Student: The target is a glycosyltransferase family 2 protein from Bacteroides, or possibly one domain of it: MNTKSSIQIGVVMAVYNASETLKSAIESVRNQSYSNWIMVCVDDGSTDNSFDILQEYSLQDSRITVFGKENGGPASARAMAYEFITTPYTITLDSDDCFSPDLLQSLVSMVLQTNADAIAPNFLIEQADGSVMNWNEVYHYQVGQSMSGEEAFSRIFIQPSVHGVNLWKTELLKKYAVGNNAVYNKMNADEYIQRLLFLHSKQIVFSNGAYIYNYNPKSITKKLSIKHIGYLETCRKYIQLTKDYPLSSNIQSIIKEYYLRHIIHLQMRLYKDGKDLSELERIEMKDCLHQAYKEAMKYKKEIAFTEKKFPILYKSSVTNGYTLFCFTCYLLAGYKRFKEK
The starting minibinder is: SRRRRRRRREEELQDDFAELLYDFMLDRVKYFKKKGLSDDDIRRRLRSDAKDFFKDESKGLDEDEKEELRNFQKAFNQLYDEIFEGFLEMVE

Predicted complex (target, then binder):
Amino acid sequence: MNTKSSIQIGVVMAVYNASETLKSAIESVRNQSYSNWIMVCVDDGSTDNSFDILQEYSLQDSRITVFGKENGGPASARAMAYEFITTPYTITLDSDDCFSPDLLQSLVSMVLQTNADAIAPNFLIEQADGSVMNWNEVYHYQVGQSMSGEEAFSRIFIQPSVHGVNLWKTELLKKYAVGNNAVYNKMNADEYIQRLLFLHSKQIVFSNGAYIYNYNPKSITKKLSIKHIGYLETCRKYIQLTKDYPLSSNIQSIIKEYYLRHIIHLQMRLYKDGKDLSELERIEMKDCLHQAYKEAMKYKKEIAFTEKKFPILYKSSVTNGYTLFCFTCYLLAGYKRFKEK
Amino acid sequence: SRRRRRRRREEELQDDFAELLYDFMLDRVKYFKKKGLSDDDIRRRLRSDAKDFFKDESKGLDEDEKEELRNFQKAFNQLYDEIFEGFLEMVE
Repeated sequence: MNTKSSIQIGVVMAVYNASETLKSAIESVRNQSYSNWIMVCVDDGSTDNSFDILQEYSLQDSRITVFGKENGGPASARAMAYEFITTPYTITLDSDDCFSPDLLQSLVSMVLQTNADAIAPNFLIEQADGSVMNWNEVYHYQVGQSMSGEEAFSRIFIQPSVHGVNLWKTELLKKYAVGNNAVYNKMNADEYIQRLLFLHSKQIVFSNGAYIYNYNPKSITKKLSIKHIGYLETCRKYIQLTKDYPLSSNIQSIIKEYYLRHIIHLQMRLYKDGKDLSELERIEMKDCLHQAYKEAMKYKKEIAFTEKKFPILYKSSVTNGYTLFCFTCYLLAGYKRFKEK
Repeated sequence: SRRRRRRRREEELQDDFAELLYDFMLDRVKYFKKKGLSDDDIRRRLRSDAKDFFKDESKGLDEDEKEELRNFQKAFNQLYDEIFEGFLEMVE
């Protein structure tokens, strides 16, 4: 086997209080058909026996290296791991997810064929009812299909969607998934990093193999939290990218609509689930939403207005003031509750 | 601090009014459906009821607040048919 047909792959895992799922995640890597990998796990200050489990694996398998740190969130733990990764390509694995047995081989094969900046495997989402959503089947992505980084970036905001759990050139991770980006810990912070990586990629190629997102009862939340205003902060970071990068006017328009959609969604959540918040938290969320609305209205001429349900009402809400916007959100929330019955 | 309290009062008025109007219209559409009125009859009656709702809610407002309500009502009336279709779908 020559050096072009065998490359070492890095696997990075951030771990926090994952004692119930961690072994299954690690075993999915250990059971890979492709054996030329290293794995760096960073325990992010777990309070259960996760760190002990990790240490036991490092003693059993020399490809596994383990570090500990004080809690700082998964991006900070991954950033620490990247300091120790020496492989040309790296993929992350959440401690409650799994790789399909053929994942690393499929990724390596595509790297050897294309030398792309990122390889996007299939993404399988286990649902609460036991059914499995198959990303590439739903969105019609084909093995070997190629996409520019800018197009892949735009697909977070529009369909067909492109996921961000990829094999990445390690140099991209070490440059863009560290520092201030790794300290940022608001809702969708990981999504932001993944999309920033796409912007700095020339070519994304789709592969076989699957990243398996497992159903986890602990990750399912119905309860509204004041921390959910963090979705709006992350959207503002996307807006900032329209100023920092030469994005097409169409992509800029879509990002601005995406911000408005998050404002609407959170407003609807407040109307539906506001009792989950204290009175002080409800006031804070209302203030944040009103300010976000005012900010979004500065872009109103640039918004793409792609909503298909109630398109005239949706579009008109941005031109007719905050009271009609709130009324529209009440109507949409009411419709959604009826449809869910 | 006075400016901050006034700004919060204005924001509460806008949000409270939206909720009151929504609840009012939903209750009226449900009532009319129970009575067996046709969709066309409901559309006309609900429009009239909403007009009365705006009039009644304006009675305690200062002139700045009344102007804001008139602006909202103007936009509401321009969008009424789509608003009505939204309520109709929820009770079918």

Tutor: All structures and effects here are computational predictions for the binding interface, not measurements.

Student: Do the binder mutations Glu11→Gln and Glu89→Arg together impair binding?

Tutor: Yes, predicted binding is severely impaired. Glu11, in helix 1, hydrogen-bonds to target His290, while Glu89, in helix 3, pairs with target Lys309 and rests on Tyr335. Arginine might repel that lysine, but the mutant cannot be placed reliably on the target, and neither mutation can be blamed alone.

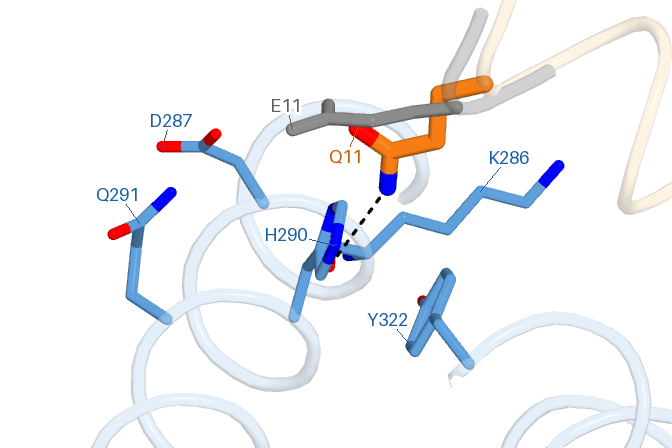
Glu11→Gln near target Asp287 and His290, with the old side chain gray, the new one orange and target residues blue. Each close-up shows one of several predicted models, with close polar atoms joined by dashes; some don't hold up in repeat predictions, and the text doesn't count them.

Student: Does Gly86→Ile bring about stronger binding than the starting sequence?

Tutor: Yes, stronger binding is predicted. Glycine in helix 3 only grazes target Phe310 and Leu331, whereas isoleucine packs against both and Tyr335. Filling this hydrophobic gap probably outweighs losing Ile83's contact with target Leu313 and Glu89's salt bridge. This mutant becomes the parent sequence.

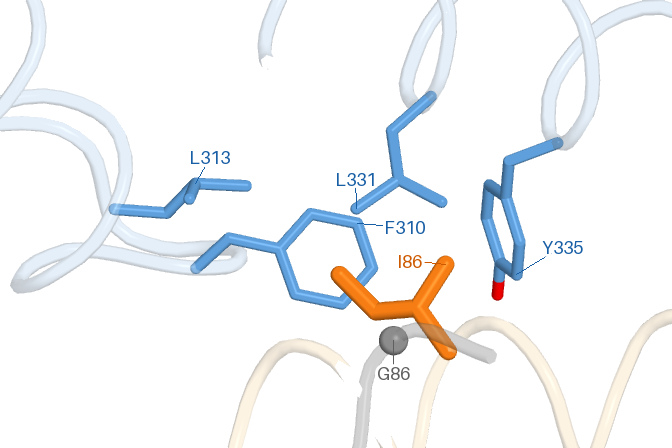
Gly86→Ile beside target Phe310, Leu331 and Tyr335.

Student: Does the mutant with Arg7→Ala and Ser48→Ala show enhanced affinity over the parent sequence?

Tutor: No, predicted affinity is comparable. Alanine removes a positive charge near target Lys294 but makes no lasting contact, and position 48, in helix 2, has none either way. Neither mutation is kept.

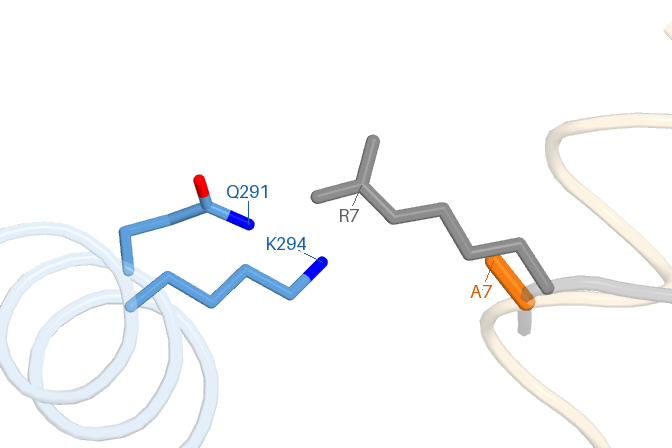
Arg7→Ala near target Gln291 and Lys294.

Student: Do Leu79→Val and Glu82→Gln, in helix 3, impair binding?

Tutor: No, modelled binding stays intact. Leu79 touches target Ile312, Leu313 and Ser316, while valine reaches only Leu313. Gln82 preserves glutamate's hydrogen bond to the Leu313 backbone and packs against Ile312 and Leu313, and binder Ile83 regains Leu313. These gains may offset the loss; the parent sequence stands.

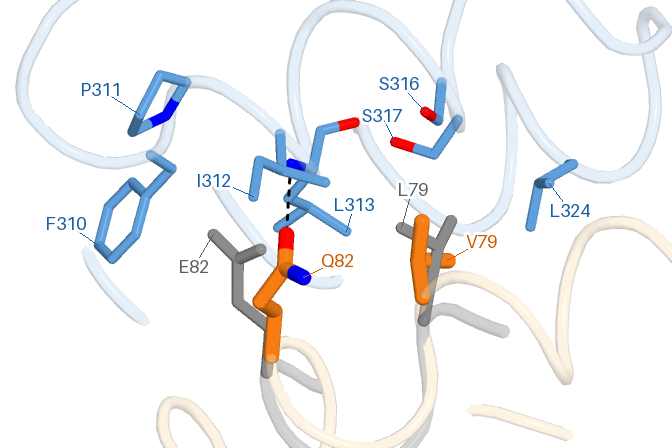
Leu79→Val and Glu82→Gln beside target Ile312, Leu313 and Ser316.

Student: Do Glu82→Phe and Ile83→Asn bring about stronger binding?

Tutor: No, binding is predicted to weaken, so both are dropped. Phe82 touches target Ile312 but cannot make the side-chain hydrogen bond to Leu313's backbone. Polar Asn83 keeps isoleucine's contact with target Leu331 but loses Phe327. Binder Phe17 and Ala75 also lose contacts. Either mutation could be responsible.

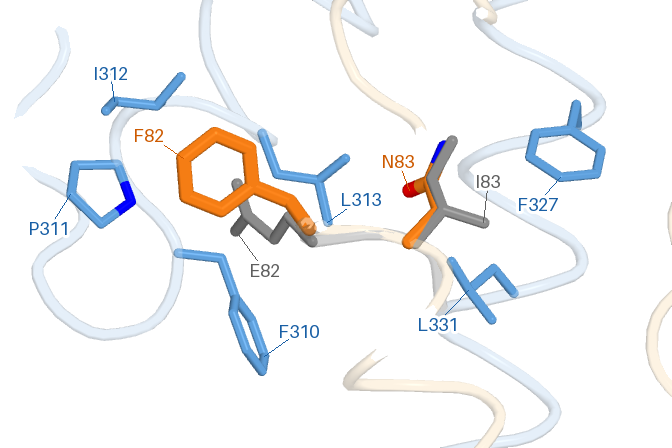
Glu82→Phe and Ile83→Asn near target Ile312, Leu313, Phe327 and Leu331.

Student: Does the Phe76→Ile mutant show enhanced affinity?

Tutor: No, computed affinity is similar. Both side chains reach target Phe327 from helix 3, suggesting that hydrophobic contact suffices without a ring. Binder Ala75 gains target Leu324, while binder Phe17 loses target Thr323. Phe76 stays.

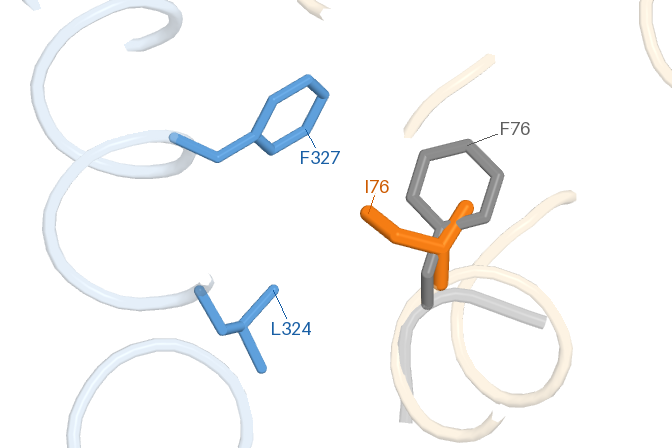
Phe76→Ile beside target Leu324 and Phe327.

Student: Does Ala75→Gly impair binding?

Tutor: No, binding is expected to hold. Alanine rests against target Asn320, whereas glycine merely brushes Leu324. Binder Glu11 also loses target His290, and binder Gln14 loses target Thr323, so these contacts appear dispensable here. Ala75 is retained.

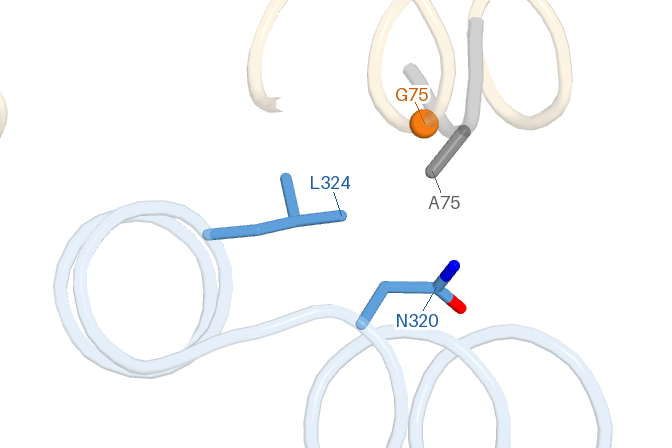
Ala75→Gly near target Asn320 and Leu324.

Student: Does Leu79→Ala bring about stronger binding?

Tutor: No, predicted binding matches the parent sequence, which stays. Alanine loses target Ser316 but still touches Ile312 and Leu313. Binder Glu82 adds a hydrogen bond to the target's Ile312 backbone, and binder Ile83 reaches Leu313. As with valine, neighbors seem to compensate for a smaller side chain.

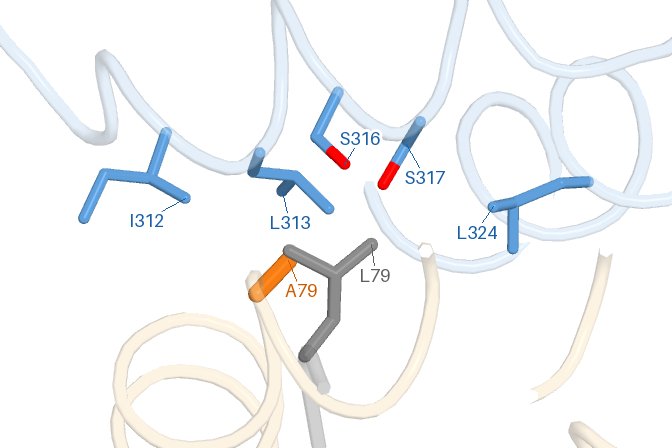
Leu79→Ala beside target Ile312, Leu313 and Ser316.

Student: Does the mutant with Arg7→Glu and Glu19→Asp, in helix 1, show enhanced affinity?

Tutor: No, modelled affinity is comparable. Glu7 turns a like-charge encounter with target Lys294 into a salt bridge, and binder Arg4 pairs with target Asp287. The shorter Asp19 still touches target Tyr330 but loses the hydrogen bond. The effects may cancel, or each may be small. Neither mutation is carried forward.

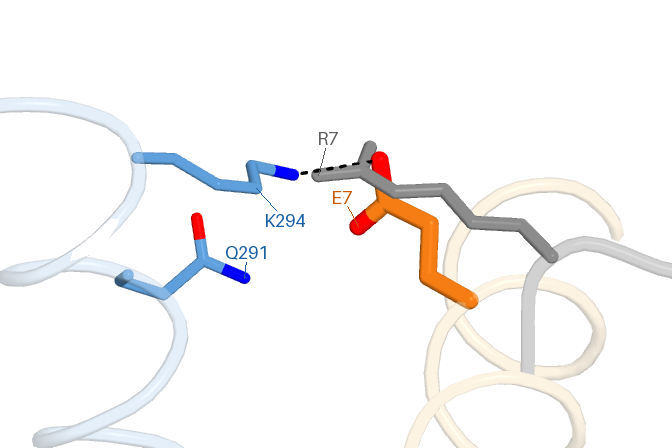
Arg7→Glu near target Gln291 and Lys294.

Student: Does Lys30→Arg impair binding?

Tutor: No, predicted binding is unaffected. This helix 1 position keeps its charge, and neither side chain steadily contacts the target. Lys30 remains.

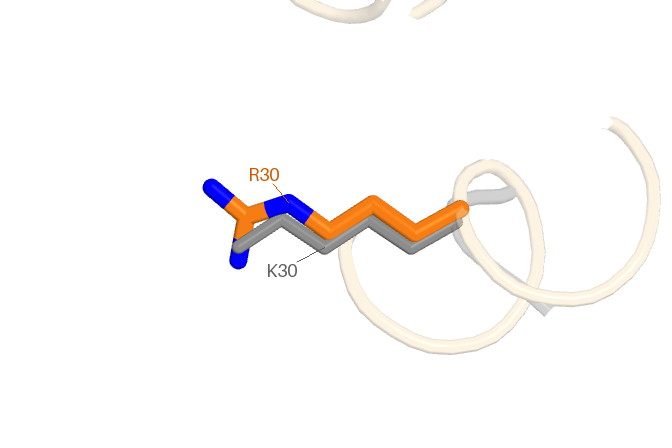
Lys30→Arg, with no target residue close enough to draw.

Student: Do Arg8→Lys and Glu19→Arg bring about stronger binding?

Tutor: Yes, the prediction is for stronger binding. Arg8 only skims target Ile283, and lysine makes no stable contact. Arg19 lies against target Tyr330 without glutamate's hydrogen bond. Arginine can interact favorably with an aromatic ring, but the contacts don't establish the cause, and neither mutation is tested alone. Both join the parent sequence.

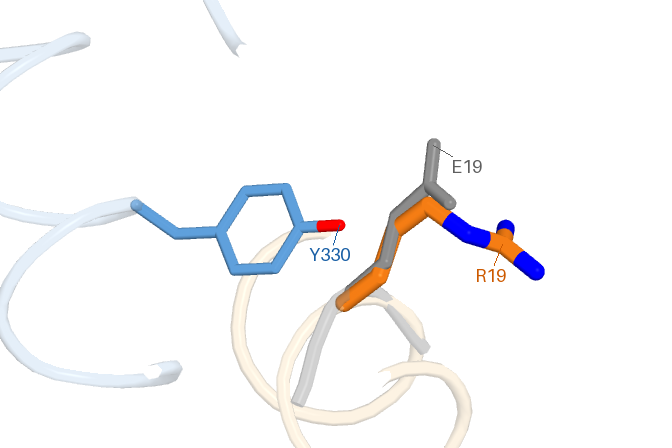
Glu19→Arg beside target Tyr330.

Student: Does the mutant with Arg7→Ala and Gln78→Glu show enhanced affinity over this parent sequence?

Tutor: No, expected affinity is about equal. Neither position now holds a target contact, before or after mutation, which probably explains why the charge changes matter little. Both are set aside.

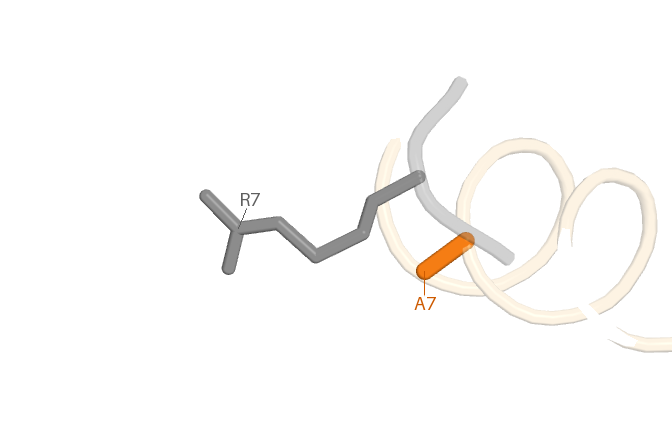
Arg7→Ala, with no target residue near enough to show.

Student: Do Asp15→Glu and Asn71→Arg impair binding?

Tutor: No, computed binding is preserved. Asp15, in helix 1, hydrogen-bonds to target Tyr271 and Tyr330 and forms a salt bridge with Lys286. Glutamate keeps the Tyr271 and Lys286 interactions and touches Cys326, though both it and binder Ala18 lose Tyr330. Position 71, in helix 3, stays out of contact. Either acid seems to serve, and the parent sequence is unchanged.

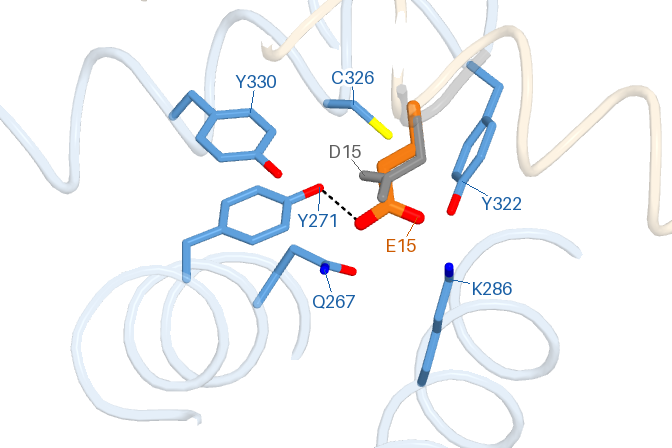
Asp15→Glu among target Tyr271, Lys286, Cys326 and Tyr330.

Student: Does Tyr22→Leu bring about stronger binding?

Tutor: No, predicted binding weakens sharply. Tyr22, in helix 1, packs against target Phe327, Tyr330 and Leu331. Leucine touches all three plus Tyr271, while binder Ile83 loses Leu331. The contacts hardly explain so large a drop; perhaps the broad, flat ring fits this aromatic patch more snugly. Tyr22 stays.

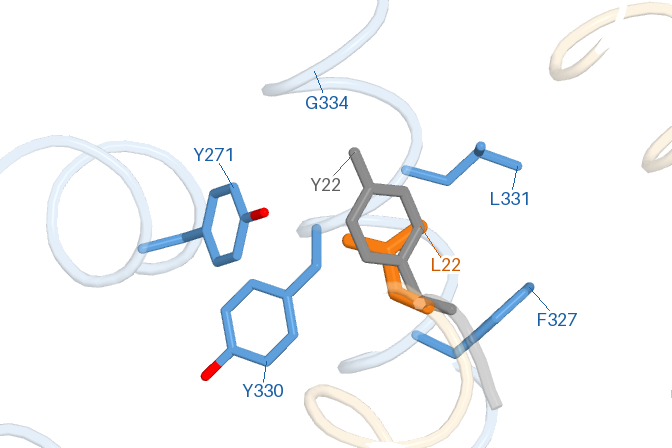
Tyr22→Leu among target Tyr271, Phe327, Tyr330 and Leu331.

Student: Which design is best overall?

Tutor: The one carrying Arg8→Lys, Glu19→Arg and Gly86→Ile, which has a confidently modelled interface and far better predicted binding than the start: SRRRRRRKREEELQDDFARLLYDFMLDRVKYFKKKGLSDDDIRRRLRSDAKDFFKDESKGLDEDEKEELRNFQKAFNQLYDEIFEIFLEMVE

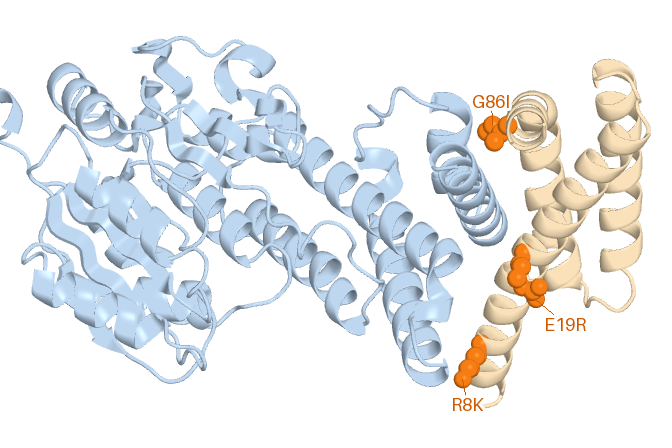
The final complex, with the target pale blue, the binder pale orange and side chains that differ from the start as orange spheres.

Student: What does this target want from a binder?

Tutor: The predictions favor hydrophobic coverage of target Phe327, Tyr330 and Leu331 by helices 1 and 3. On the binder, that means tyrosine at 22 and isoleucine at 86, which also reaches target Phe310 and Tyr335. Binder Ala18, Leu21, Met25, Phe72 and Phe87 share the surface but are untested. Position 76 accepts phenylalanine or isoleucine, and 75 and 79 tolerate smaller residues.

Around that core, the models support an acid at binder position 15 facing target Lys286, a hydrogen-bonding side chain at 82 facing the target's Leu313 backbone, and Arg19 together with Lys8. They disfavor leucine at 22, Phe82 with Asn83, and especially Gln11 with Arg89, although the members of each pair are never tested separately.